The target was the P2 phage tail completion protein R (GpR), with the sequence: MSKLQCLTQFLKANLPERVWKTEFTSEMDEIQFIPAQKEVGLDQYQMLIQKFEAVIAWGRFPYRELDPRYIPLLINAWLAEQDNVLGESNLEQEPPSMTVDVDGETAVVVVTLSLAEPIVMKEDTLGIIPFEGKKWSIVDPQIGFAEHADIYRDVKDDN

The starting design was a 64-residue minibinder, with the sequence: MPRFFEELYRENPEAYYELIEAMRRNDFREFMRIYFEYLDEIFDPELRSLLIRALVYYVRLLNR

The site lay mainly on the target's β-strands, where valines and threonines were flanked by acidic side chains. On binder helix 3, Phe28 and Met32 covered target Val108 and Val110, Arg29 paired with target Asp103, and Tyr35, Phe36 and Leu39 gathered around target Thr25. On binder helix 4, Leu55 and Val59 met target valines, while Arg48, Arg53 and Arg60 formed salt bridges with target Glu27, Asp29 and Glu30, respectively. Every structure and binding outcome described here came from computation, and none was measured. Each design was built on, and compared with, the best one up to that point, called the reference.

For the mutation of binder phenylalanine 36 to glutamine, the computed result was far weaker binding. The ring had rested against target Glu23, Phe24, Thr25, Ala57, Trp58 and Gly59, and without it the binder could not be placed reliably. A flexible polar amide was probably a poor substitute for that broad nonpolar face. The starting design remained the reference.

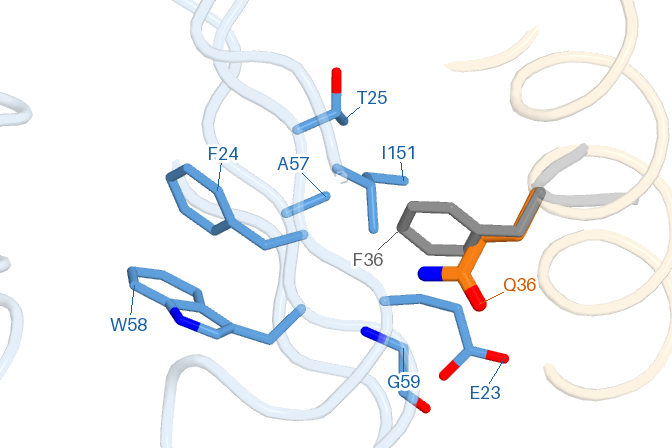
Phenylalanine 36 to glutamine, laid onto the earlier pose near target Phe24, Thr25 and Trp58, with the old side chain gray, the new one orange and target residues blue. These views use one predicted model apiece and draw its polar contacts as dashes; only those that persist from model to model count as bonds in the text.

Scoring arginine 29 to glutamine together with leucine 39 to methionine gave better predicted binding. Binder Gln29 gave up the salt bridge to target Asp103 but still lay against it, and hydrogen-bonded to the backbone of target Asp101. Binder Met39 reached target Glu27, whereas the leucine had touched Thr25. Elsewhere, binder Tyr35 gained a hydrogen bond to target Thr25, and binder Val56 met target Val55. An improved fit may have outweighed the lost charge pair, although the two contributions could not be separated here. Both mutations were carried forward.

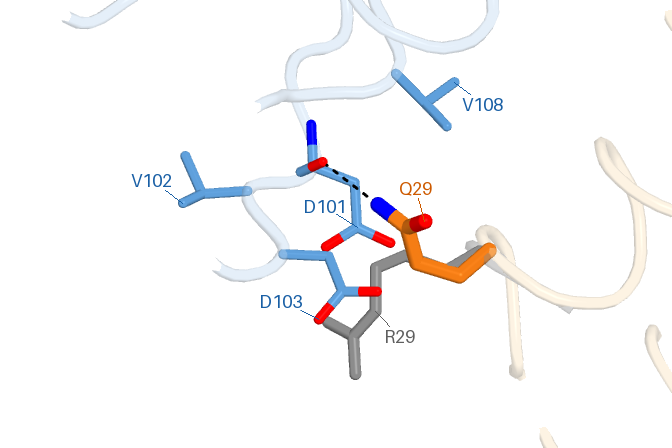
Arginine 29 to glutamine, beside target Asp101, Val102 and Asp103.

The design combining methionine 32 to leucine with valine 59 to phenylalanine was flagged by the prediction as far looser than the reference. Both original side chains had touched target Val110, and the methionine also Val108. No dependable pose emerged. Branching at position 32 or a bulky ring at 59 could have disturbed this close packing, but neither was tested alone.

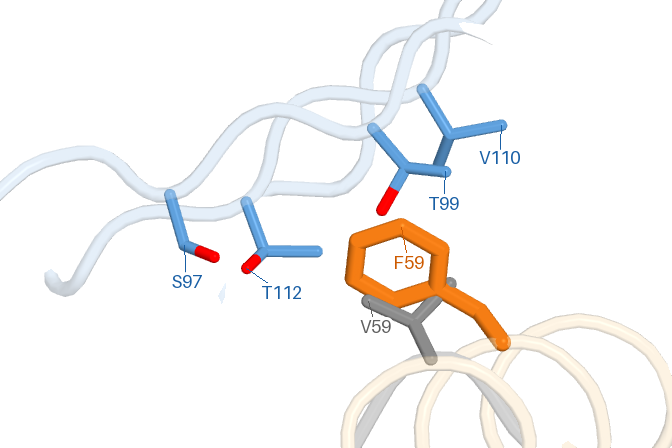
Valine 59 to phenylalanine, near target Thr99, Val110 and Thr112.

When tyrosine 35 to glutamine and phenylalanine 36 to arginine were introduced, predicted binding declined steeply. The pair removed both aromatic rings beside target Thr25, including the one that hydrogen-bonded to it, and left the binder's position uncertain. Long polar side chains apparently could not replace them, even with a positive charge available for target Glu23.

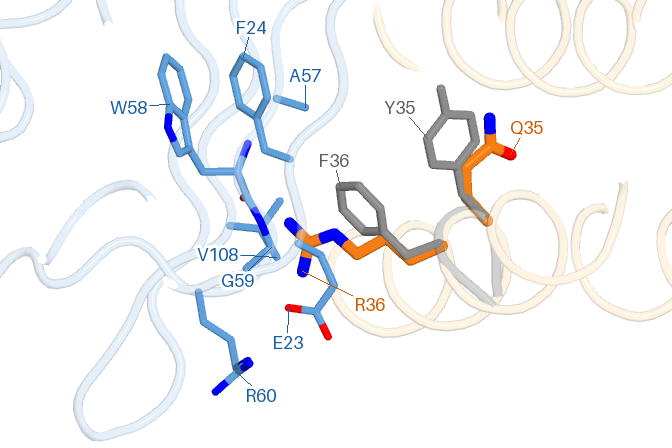
Tyrosine 35 to glutamine and phenylalanine 36 to arginine, laid onto the earlier pose near target Glu23, Phe24 and Trp58.

Far weaker binding was computed for tyrosine 35 to arginine. The tyrosine had both covered target Thr25 and hydrogen-bonded to it, whereas the mutant yielded no trustworthy complex. Arginine can also donate hydrogen bonds, so the rigid shape of the ring may have mattered as much as its polar tip.

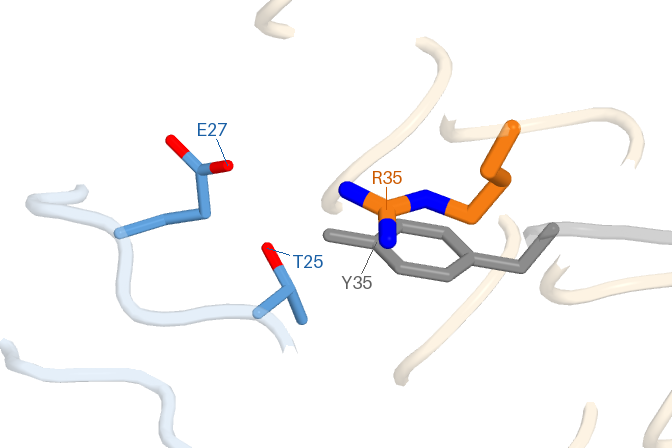
Tyrosine 35 to arginine, with target Thr25 and Glu27.

Evaluation of glutamine 29 to tyrosine with leucine 62 to histidine predicted much poorer binding. In the reference, binder Gln29 bonded to the backbone of target Asp101, while binder Leu62 only grazed target Thr99. The mutant could not be positioned with confidence. Position 29, with its fuller contacts, was the likelier cause, though this design could not establish that.

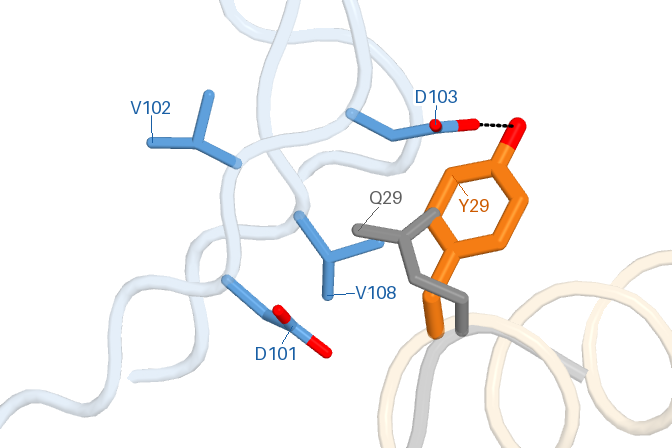
Glutamine 29 to tyrosine, near target Asp101, Asp103 and Val108.

The design carrying tyrosine 35 to serine was predicted to bind far more loosely than the reference. Serine kept a hydroxyl, but on a side chain probably too short to reproduce the tyrosine's hydrogen bond and packing at target Thr25. With no reliable pose, this explanation rested on the reference structure alone.

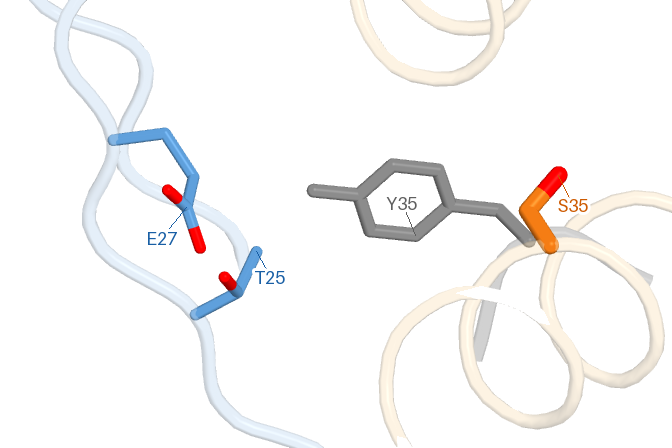
Tyrosine 35 to serine, with target Thr25 and Glu27.

On mutation of phenylalanine 36 to leucine, modelled binding fell sharply, and no convincing arrangement was found. Leucine preserved nonpolar character but offered a smaller, branched surface. The target patch around Phe24, Thr25 and Gly59 therefore seemed to require the breadth of a flat ring as well as hydrophobicity.

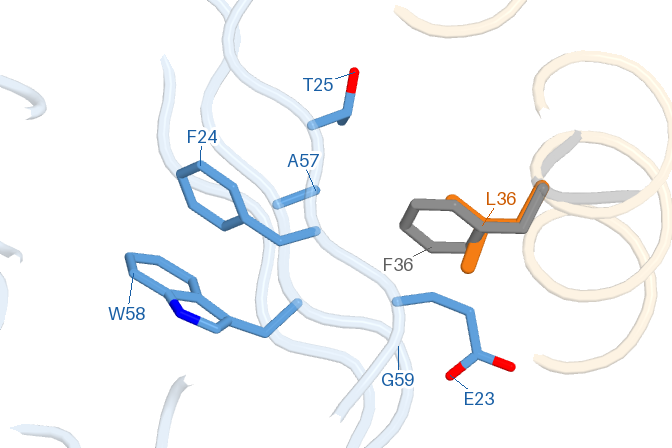
Phenylalanine 36 to leucine, laid onto the earlier pose near target Phe24, Thr25 and Gly59.

For glutamine 29 to leucine, computed binding was weaker. The leucine lay against target Asp101, Asp103 and Val108, but its side chain could not hydrogen-bond to the Asp101 backbone. Binder Phe28, Met39 and Ile52 also lost touch with target Val108, Glu27 and Asp29, respectively. A hydrocarbon between two aspartates was plausibly a worse match than an amide.

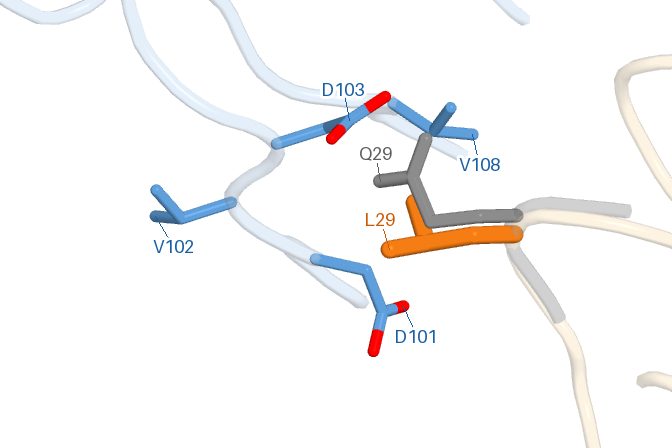
Glutamine 29 to leucine, beside target Asp101, Asp103 and Val108.

Scoring phenylalanine 28 to tyrosine gave much poorer predicted binding. The phenylalanine had sat against target Asp101, Val108 and Val110, and one added hydroxyl left the complex without a credible pose. That group may have been crowded, or buried beside the valines without a hydrogen-bonding partner.

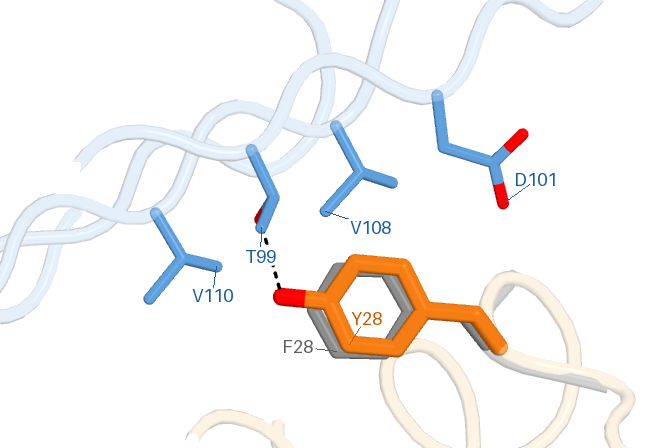
Phenylalanine 28 to tyrosine, near target Asp101, Val108 and Val110.

With asparagine 63 to tryptophan, binding was expected to be much looser than in the reference. The asparagine had only brushed target Ser97 and Thr99, so lost contacts hardly explained the size of the effect. The large indole may not have fitted beside these small polar residues, but there was no dependable structure to confirm it.

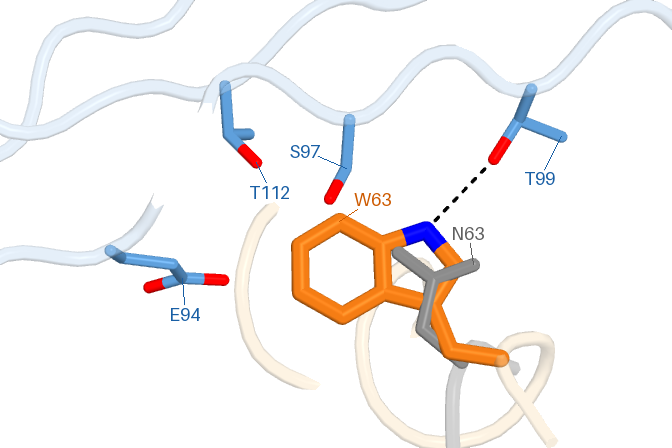
Asparagine 63 to tryptophan, near target Ser97 and Thr99.

When glutamine 29 to tyrosine was introduced alone, predicted binding dropped heavily and the binder's placement was again unresolved. This mutation was thus damaging even without the earlier histidine at binder position 62. Like leucine, tyrosine removed the amide suited to the backbone of target Asp101, and its bulk may explain the larger penalty.

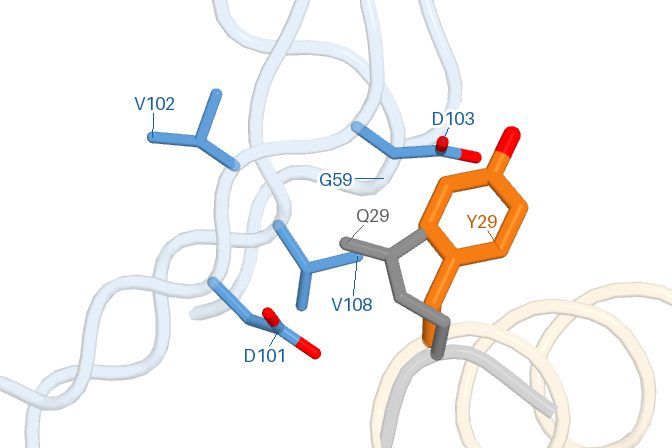
Glutamine 29 to tyrosine, with target Gly59, Asp101 and Asp103.

For phenylalanine 36 to tyrosine combined with arginine 48 to glutamine, the computed outcome was weaker binding. The binder adopted a different pose, in which its Tyr36 lay against target Arg60 instead of the patch around Thr25. Binder Gln48 touched target Tyr152, and the former salt bridge to target Glu27 was gone. Either the added hydroxyl or the lost charge could have prompted the shift.

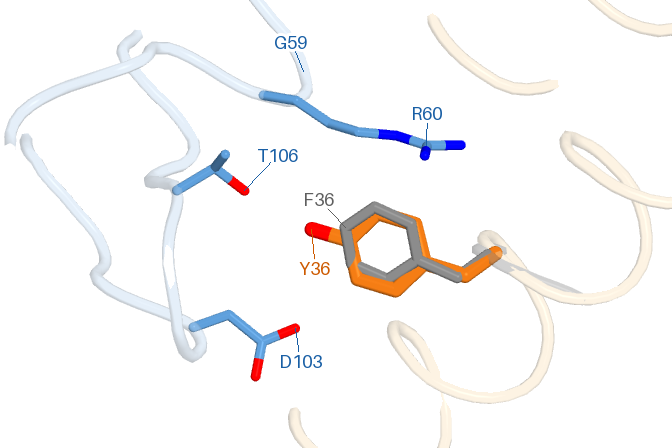
Phenylalanine 36 to tyrosine, with the old binder laid onto the new pose near target Gly59 and Arg60.

Assessment of valine 56 to arginine predicted better binding. The arginine kept the valine's contacts with target Asp29 and Val55, extended to Glu53, and formed salt bridges with Asp29 and Glu30. Binder Arg60 lost its own bridge to target Glu30, while binder Gln29 gained a further hydrogen bond to target Asp101. Arginine probably suited this position because its aliphatic stem maintained the packing while its charged tip reached the acidic cluster. This design became the reference.

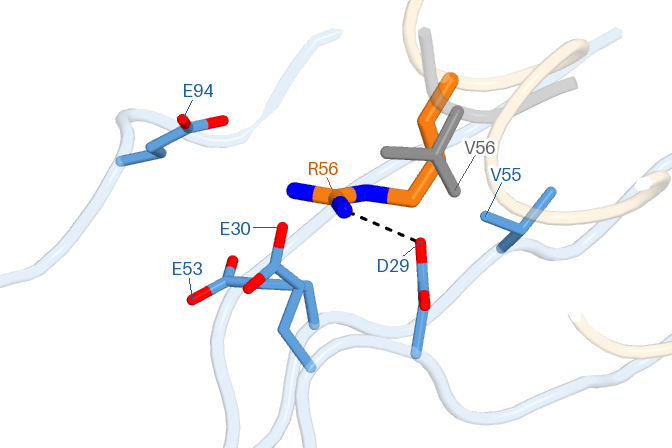
Valine 56 to arginine, among target Asp29, Glu30, Glu53 and Val55.

The design reverting methionine 39 to leucine was predicted to bind more loosely than the new reference. The side chain withdrew from target Glu27 to Thr25, and binder Tyr35 lost both its packing and its hydrogen bond there. Binder Gln29 also lost its added bond to target Asp101. This isolated a benefit of methionine, whose unbranched chain may have left room for the tyrosine, and it was retained.

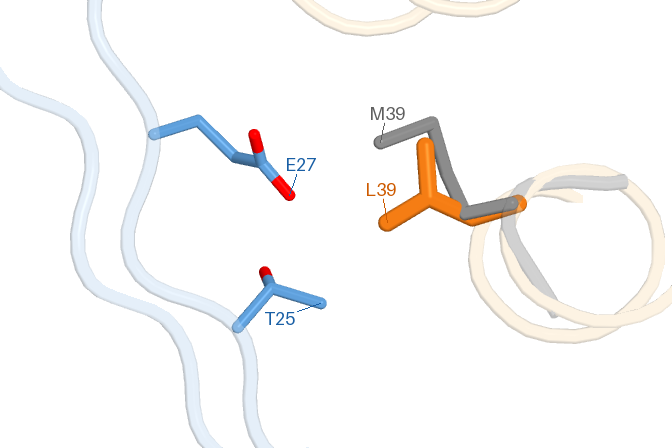
Methionine 39 to leucine, with target Thr25 and Glu27.

When phenylalanine 28 to leucine was introduced, predicted binding improved. The leucine still touched target Asp101 and Val108 but no longer Val110. Binder Arg53 gained contact with target Asp29, whereas binder Met32 and Phe36 parted from target Val110 and Ala57, respectively, and binder Gln29 lost its added hydrogen bond. These changes did not readily explain the gain, although a smaller nonpolar residue may have let the helices settle more comfortably. The mutation was carried forward.

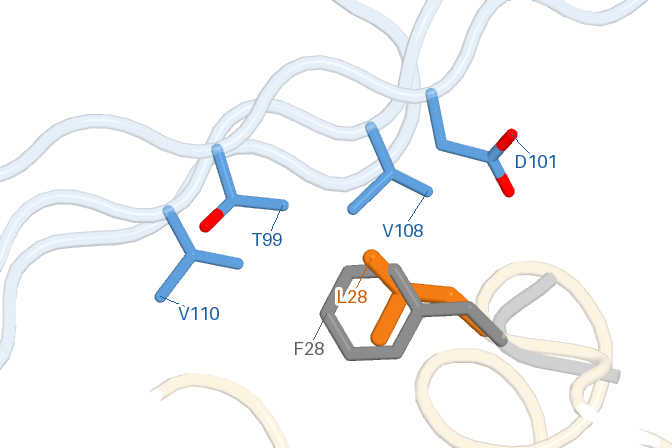
Phenylalanine 28 to leucine, near target Asp101, Val108 and Val110.

For isoleucine 52 to threonine, computed binding was essentially unaltered. The threonine kept the contacts with target Glu27 and Asp29 and added Val55. Binder Gln29 regained its extra bond to target Asp101, and binder Met32 and Phe36 met target Val110 and Trp58, respectively. This acidic stretch seemed to accept either β-branched residue, but the added contacts brought no clear advantage, and the reference kept isoleucine.

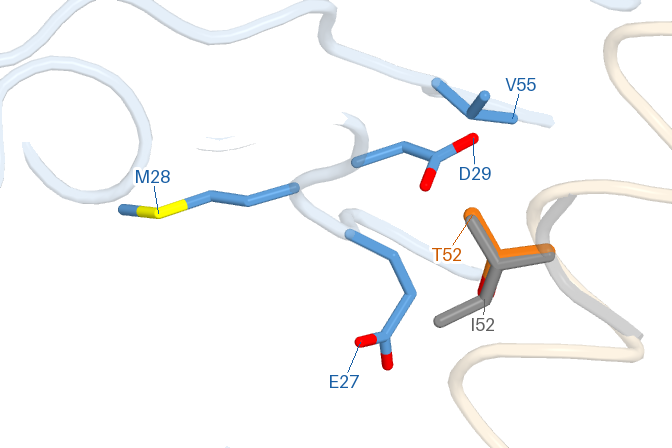
Isoleucine 52 to threonine, beside target Glu27, Asp29 and Val55.

The best design overall carried phenylalanine 28 to leucine, arginine 29 to glutamine, leucine 39 to methionine and valine 56 to arginine. It was predicted to bind far better than the start, through a confidently modelled interface, and had the sequence: MPRFFEELYRENPEAYYELIEAMRRNDLQEFMRIYFEYMDEIFDPELRSLLIRALRYYVRLLNR

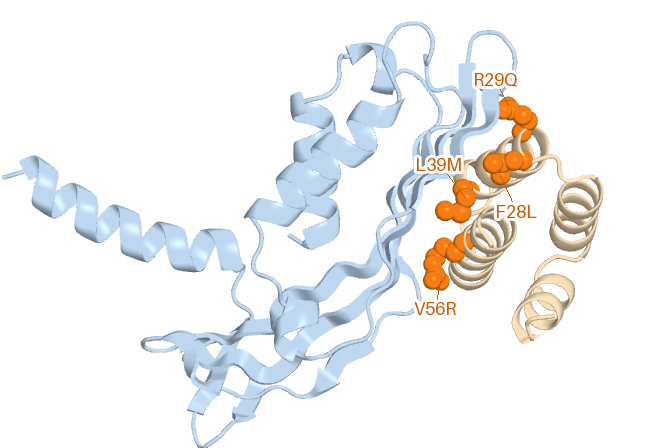
The whole final complex, with the target pale blue, the binder pale orange and the side chains that differ from the start as orange spheres.

Taken together, the predictions favored closely fitted nonpolar side chains over the target's strands and positive charges along their acidic edge. On binder helix 3, they favored Tyr35 and Phe36 around target Thr25, a flexible methionine at 39, a hydrogen-bonding glutamine at 29, and leucine over an aromatic ring at 28. On helix 4, they favored arginine at 56, facing target Asp29 and Glu30, and accepted isoleucine or threonine at 52. Binder Met32, Leu55 and Val59 covered the target's valines, and binder Arg48, Arg53 and Arg60 supplied further salt bridges, although none of these was varied alone. The changes to avoid, on these predictions, were removing either ring at 35 or 36, placing leucine at 29 or 39, and introducing tyrosine at 28 or 29 or tryptophan at 63.